Student: The target is an acyl-CoA thioesterase domain-containing protein from Henriciella sp.

Target sequence: MTKDAGLTDSLPDLQIKAPGDAVAKLPEGADESVLSALIIRAMQAHADSLAEARQARTVSVSLDMTGKPFAGGEVSLRSKVDRQTRTIIFMGGELCVQGDVIQKATAIFRLTEAG

Starting antibody Fv: VH: EVQLVESGGGLIQPGGSLRLSCAASGLTLSSQGMSWVRQAPGKGLEWVSVIDKKGNTNYADSVKGRFTISRDNSKNTLYLQMNSLRAEDTAVYYCARDEDYFDSWGQGTLVTVSS VL: DIQMTQSPSSLSASVGDRVTITCQASQDSIFFYNWYQQKPGKAPKLLIYDGKKLETGVPSRFSGSGSGTDFTFTISSLQPEDIATYYCQQGIGLTLTFGQGTRLEIK

Modelled complex:
Amino acid sequence: MTKDAGLTDSLPDLQIKAPGDAVAKLPEGADESVLSALIIRAMQAHADSLAEARQARTVSVSLDMTGKPFAGGEVSLRSKVDRQTRTIIFMGGELCVQGDVIQKATAIFRLTEAG
Amino acid sequence: EVQLVESGGGLIQPGGSLRLSCAASGLTLSSQGMSWVRQAPGKGLEWVSVIDKKGNTNYADSVKGRFTISRDNSKNTLYLQMNSLRAEDTAVYYCARDEDYFDSWGQGTLVTVSS
Amino acid sequence: DIQMTQSPSSLSASVGDRVTITCQASQDSIFFYNWYQQKPGKAPKLLIYDGKKLETGVPSRFSGSGSGTDFTFTISSLQPEDIATYYCQQGIGLTLTFGQGTRLEIK
């Protein structure tokens, strides 16, 4: 059984424009698993930007598809902090293709000490 | 050393408006999460609203659309603007520091909504 | 929404008794609960945070335990000054929820 070394290598590069603002190029034929990976990575990057010397560890992620069709092309990934405490970040996210929201997400991160 | 002092409570008719204040000393409100928690006479505690250190706000369903939490950093004061008041809003209103838990509380201010 | 059921709603016990109050969430909690004491005519006071950590200045007779949906607050030896209502509170989600409270009285 050959090892599949290409699973994460097949994911589009995520370009971070600013905290909570990212883009990627969606290959033609990409399915929902690629979208899910992109929005999870985008939200993680946003949470990491808030963590400073701590680590933002995922506690939960919830993903909802809107049912709108999509094709290849540029995707926009937007996320915002809905609430932040000393140790918790609550985050919402959206993935858009050509102005249509294709996927919505919510996530909870815990800020923990490194080490 | 932390002190939170609520004011602005009183008797008001249904449908009226009232603004509560919470003056803080021993902490800087702009760097803290803060909540309003209320307690109707003879009843339990009910969380009302939070503003986090980033300015994100959240509300209990029972007050959403009628109440607005805010703060004035120059006065180190938290506010609760209450509009369209109802008899069920009658309670002692507490402000509290909200950073994972409520570790500092004011002594409360009474709001009575009665014809 | 997570619903919080606190039990019992009221409790009468003698000085020196072990007192136990439970709090049950409607779904699994990924965070521990906090416990507050409210003496008559006073503001609430934090006793226990993150399920089992004692706030500064809280007597060691108070403790918390539990996980998942079931959390327990214990007073190992009840004292007269412990007359109060006790509340659990969960800190998961965008909104916050308190238990209904447990009124504790001394026989």

Tutor: Every structure and outcome here is a prediction, with no binding measurements behind it.

Student: Numbering sequentially along each chain, the first trial is heavy N58Y + light L96I. What happens?

Tutor: Heavy N58 hydrogen-bonds to the backbone of target D82, and light L96 rests against target R83. The result is a large predicted loss, so the starting design remains the template that trials build on. The variant has no reliable placement on the target, leaving the cause open.

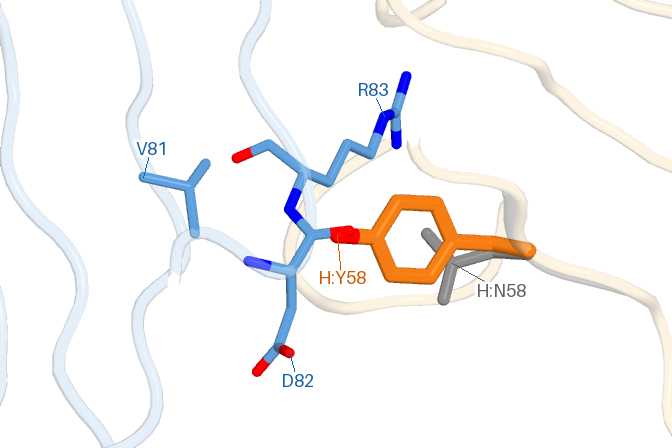
Heavy N58Y is overlaid on the template's pose, with the old side chain gray, the new one orange and target V81, D82 and R83 blue. Dashes in these pictures mark polar contacts in a single prediction; the text counts only contacts that most of the models share.

Student: What about heavy V50Y + light D50L?

Tutor: Heavy V50 grazes target R83, and light D50 grazes target R110. The prediction is about level, and the template stays. The tyrosine packs against R83, but the leucine finds no lasting contact and heavy N58 loses its bond to target D82. These changes may cancel out.

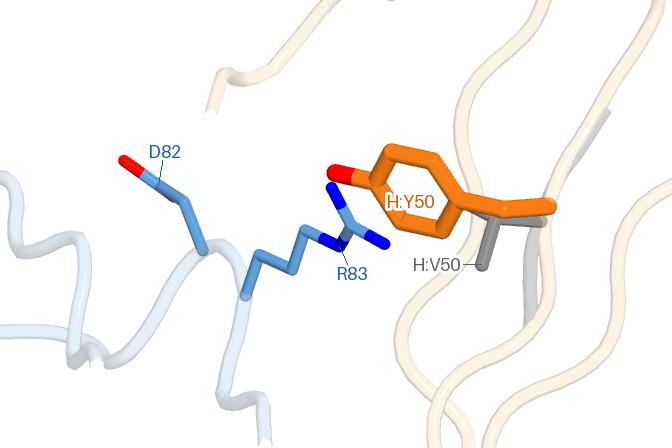
Heavy V50Y is shown with target D82 and R83.

Student: And heavy K54N + light G93S?

Tutor: Heavy K54 lies against target Q84, while light G93 brushes target R83 and F90. This brings a predicted gain and becomes the template. Heavy N54 hydrogen-bonds to Q84, light S93 makes a backbone hydrogen bond with R83, and heavy D52 gains packing there. Better polar pairing probably helps, though neither mutation is tested alone.

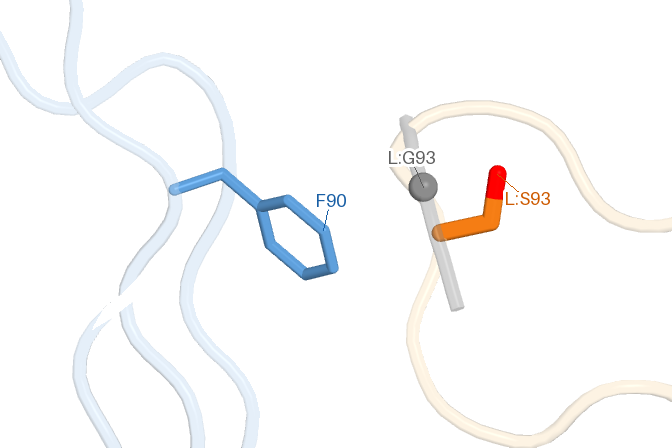
Light G93S is shown with target F90.

Student: How does heavy S30G + heavy N58D fare?

Tutor: Heavy S30 has no consistent contact, and heavy N58 now only skims target D82 and R83. A large predicted loss follows, and both mutations are dropped. Heavy D58 forms a salt bridge with R83, while heavy D98 loses its own and light L96 loses its packing there. Other contacts form too, so this reshuffling does not clearly explain the loss.

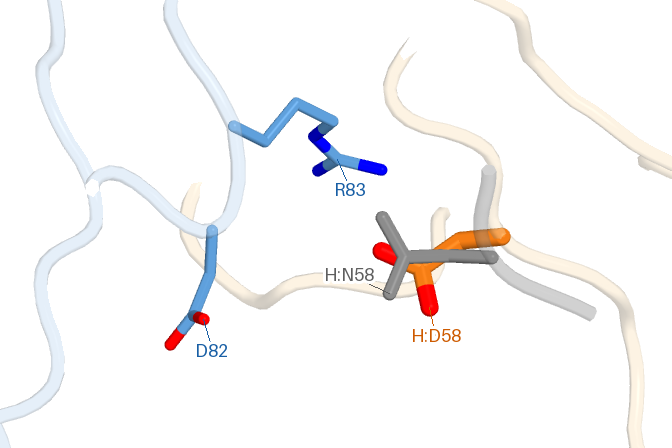
Heavy N58D appears beside target D82 and R83.

Student: What comes of heavy Q32N + light F31D?

Tutor: Neither old residue holds a steady contact in this template. The pair gives a predicted gain and is carried forward. Light D31 just reaches target R110 and light F32 gains packing against target V59, although light S93 loses its bond to target R83. An acid may suit the positive R110 nearby, but its share of the gain is unknown.

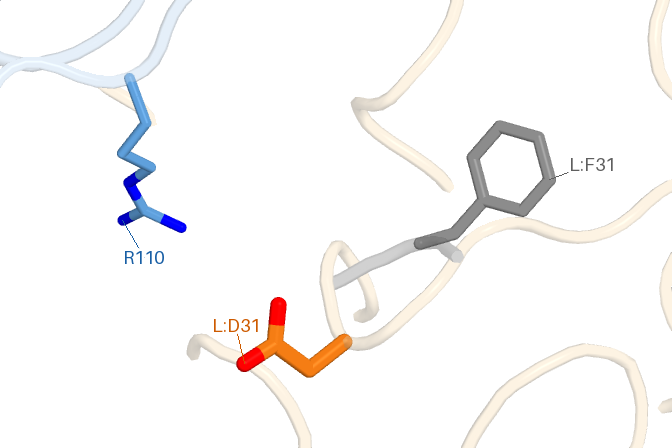
Light F31D is shown with target R110.

Student: What about heavy D52Y + heavy N54G?

Tutor: Heavy D52 sits against target R83 and hydrogen-bonds to the backbone of target Q84, while heavy N54 also bonds to Q84. The predicted loss is large, and the template stands. No dependable pose emerges. Tyrosine may be too bulky here, and glycine has no side chain to offer Q84.

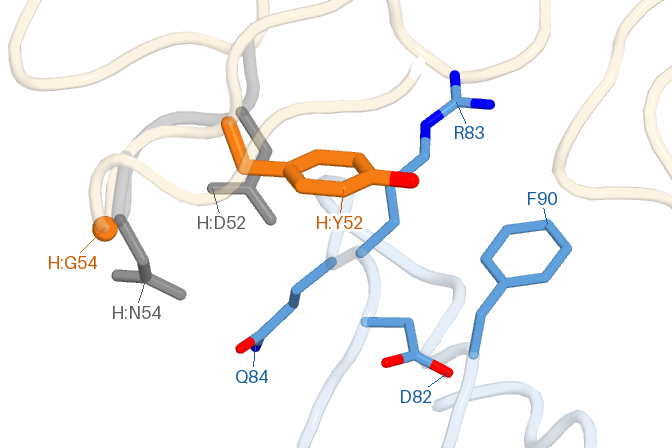
Heavy D52Y + heavy N54G is overlaid on the template's pose, with target D82, R83, Q84 and F90.

Student: And heavy D52E + light L96F?

Tutor: Both old residues lean on target R83, and heavy D52 bonds to the target Q84 backbone. This is a large predicted loss, so neither mutation is kept. The binder's position becomes uncertain. Glutamate preserves the charge, but both side chains grow, so crowding around R83 is one possibility.

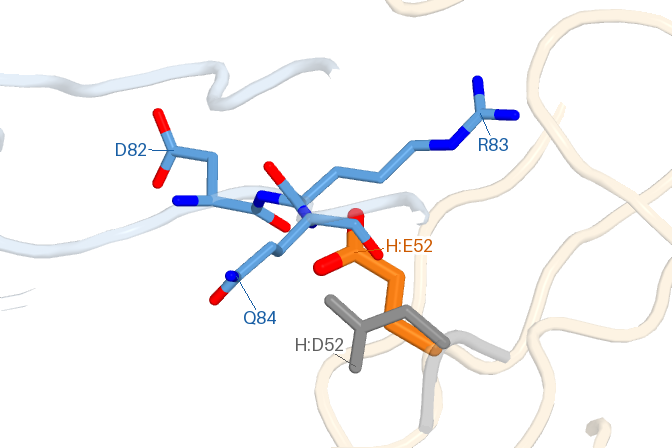
Heavy D52E is overlaid on the template's pose, with target D82, R83 and Q84.

Student: What does heavy E99L + light I92V do?

Tutor: Heavy E99 touches target T85 and bonds to the backbone of target R86, while light I92 meets target I108. The pair is discarded after a large predicted loss. Heavy L99 still has a backbone hydrogen bond with R86, but light V92 merely grazes target F90. Despite new contacts elsewhere, heavy D52, heavy D100 and light F32 each lose some packing. Leucine may suit this polar loop poorly, or valine may be too short.

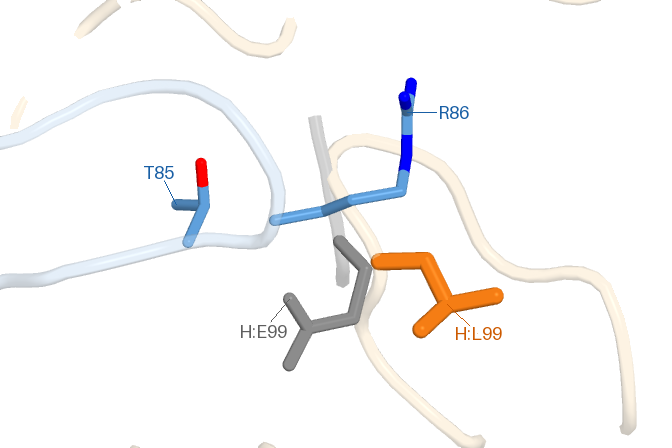
Heavy E99L appears with target T85 and R86.

Student: How about heavy D52Q + heavy N54S?

Tutor: Both old residues hydrogen-bond to target Q84, and heavy D52 also contacts target R83. A large predicted loss leaves the template in place. The binder shifts: heavy Q52 lies against target R86, heavy S54 has no stable partner, and heavy N56 and N58 lose their bonds to the target backbone at V81 and D82. The old pair probably keeps this binder loop aligned with the target strand.

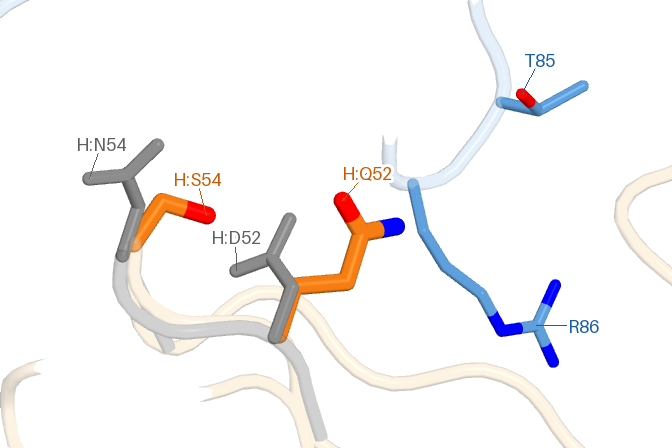
Heavy D52Q + heavy N54S is shown with target T85 and R86, the old binder overlaid on the new pose.

Student: And heavy D98E + light D31T?

Tutor: Heavy D98 forms a salt bridge with target R83, and light D31 brushes target R110. The trial yields a predicted loss and is set aside. Heavy E98 keeps the bridge, light T31 lacks a steady contact, and heavy N56 loses its bond to target V81. The longer acid may disturb its neighbours, or the charge near R110 may be missed.

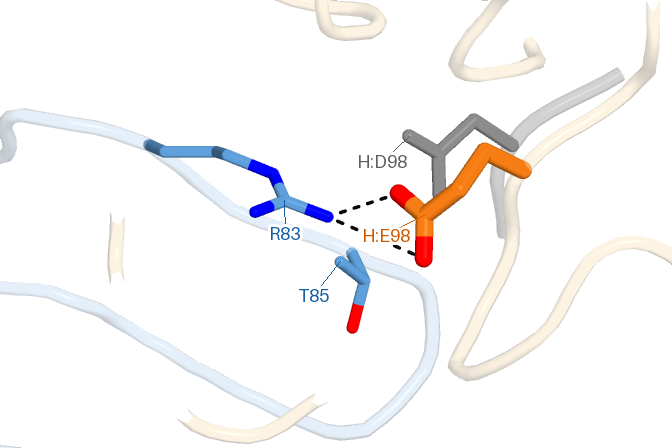
Heavy D98E is shown with target R83 and T85.

Student: What happens with light F32S + light I92V?

Tutor: Light F32 covers target V59, I88 and R110, and light I92 packs against target I108. There is a large predicted loss, so the template holds. Light S32 only skims I88 and R110, and light V92 only skims target F90 and I108. The smaller side chains probably leave this mostly hydrophobic patch poorly covered.

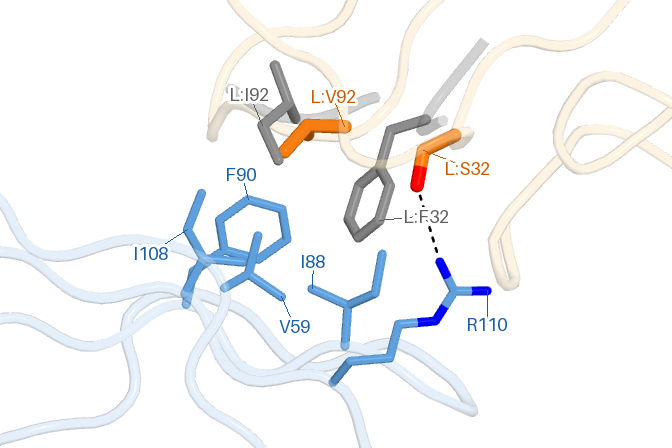
Light F32S + light I92V appears with target V59, I88, F90, I108 and R110.

Student: What about heavy V50I + light L94I?

Tutor: Heavy V50 grazes target R83, while light L94 nestles against target D82, R83 and F90. These mutations bring a large predicted loss and are not retained. Heavy I50 gains packing on R83 as heavy D52 loses it, light I94 no longer packs against F90, and heavy K53 comes near the like-charged target R54. Isoleucine branches closer to the backbone than leucine, which may spoil the fit at light 94, but either mutation could be responsible.

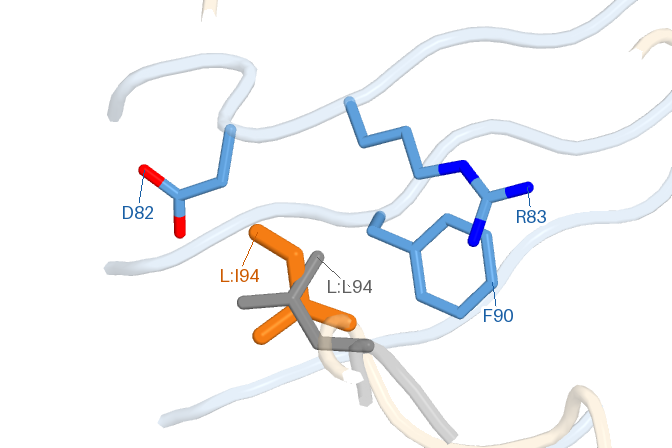
Light L94I is shown with target D82, R83 and F90.

Student: And heavy K53R + heavy N58D?

Tutor: Heavy K53 rests on target Q84, and heavy N58 bonds to the target D82 backbone. A predicted gain makes this the template. Heavy R53 spans target Q84 and T85, heavy D58 takes over the target R83 salt bridge from heavy D98, and light L94 adds a backbone hydrogen bond with R83. Heavy N58D also featured in a large predicted loss, so the arginine's broader contact or the changed template may make the difference.

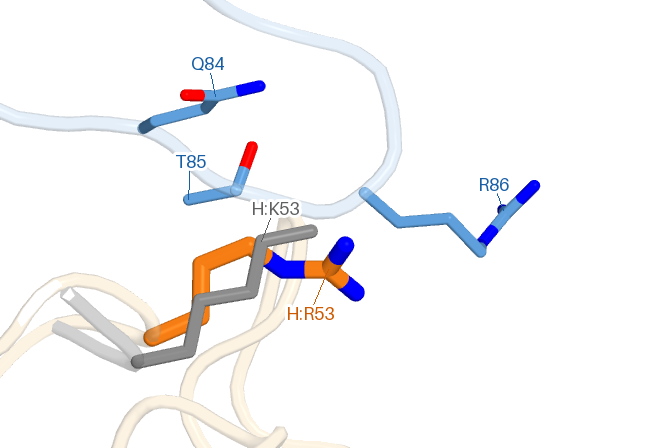
Heavy K53R appears with target Q84, T85 and R86.

Student: How does heavy T28S + heavy S30G fare?

Tutor: Neither old residue steadily touches the target. The prediction is essentially unchanged, and the template stays. The replacements find no contacts either, suggesting that heavy S30G alone does not explain its earlier pair's result.

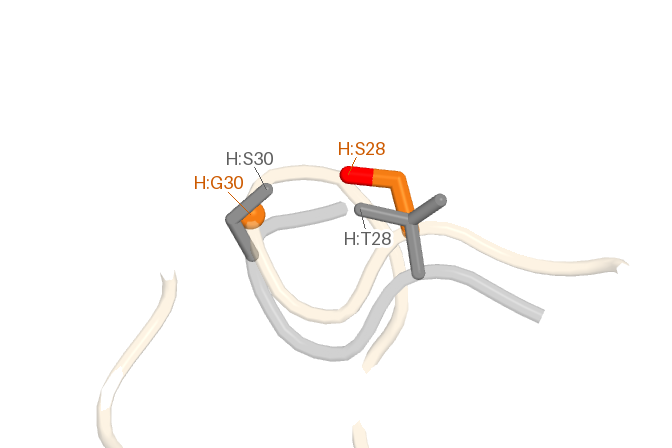
Heavy T28S + heavy S30G is shown, with no target residue near enough to draw.

Student: And heavy T28S + light K52D?

Tutor: Both old residues lack a lasting target contact. There is no real predicted gain or loss, and neither mutation is adopted. The new residues also stay unengaged, probably because they lie outside the interface.

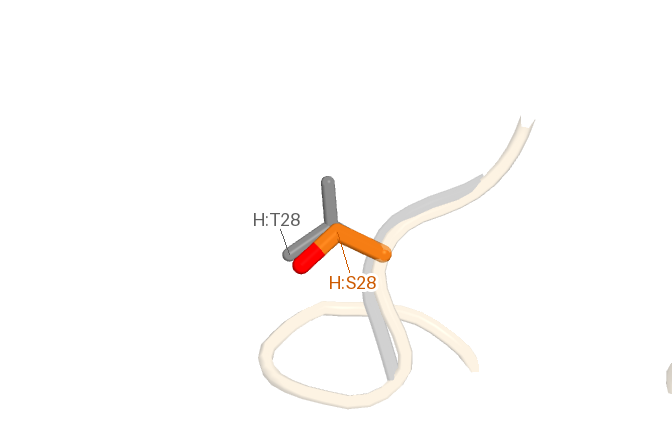
Heavy T28S is shown, with no target residue close enough to include.

Student: Which design is best overall?

Tutor: The one carrying heavy Q32N + heavy K53R + heavy K54N + heavy N58D + light F31D + light G93S. It shows a large predicted gain over the start, with a confidently modelled interface.

Final sequence: VH: EVQLVESGGGLIQPGGSLRLSCAASGLTLSSNGMSWVRQAPGKGLEWVSVIDRNGNTDYADSVKGRFTISRDNSKNTLYLQMNSLRAEDTAVYYCARDEDYFDSWGQGTLVTVSS VL: DIQMTQSPSSLSASVGDRVTITCQASQDSIDFYNWYQQKPGKAPKLLIYDGKKLETGVPSRFSGSGSGTDFTFTISSLQPEDIATYYCQQGISLTLTFGQGTRLEIK

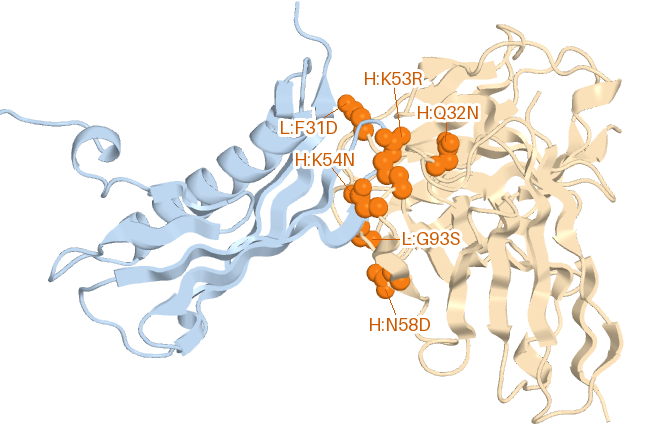
The whole final complex has the target in pale blue, the binder in pale orange and side chains that differ from the start as orange spheres.

Student: What does this target want from a binder?

Tutor: The predictions favor polar partners along the target strand from V81 to Q84: compact heavy D52, N54 and N56 for hydrogen bonds, long heavy R53 for packing, and an acid, here heavy D58, for target R83. The target loop from T85 to T87 takes acids and hydrogen bonds from heavy E99, D100 and Y101, though heavy N56, D100 and Y101 are never varied.

On the light chain, they favor aromatic F32 and aliphatic I92 and L94 over target V59, I88, F90 and I108. Light D50 pairs with target R110, although an earlier template tolerates its replacement.

They disfavor enlarging heavy D52, shrinking light F32 or I92, and reshaping light L94 or L96, while heavy 28 and light 52 appear tolerant. Because every trial pairs mutations, each of these single-position lessons remains an inference.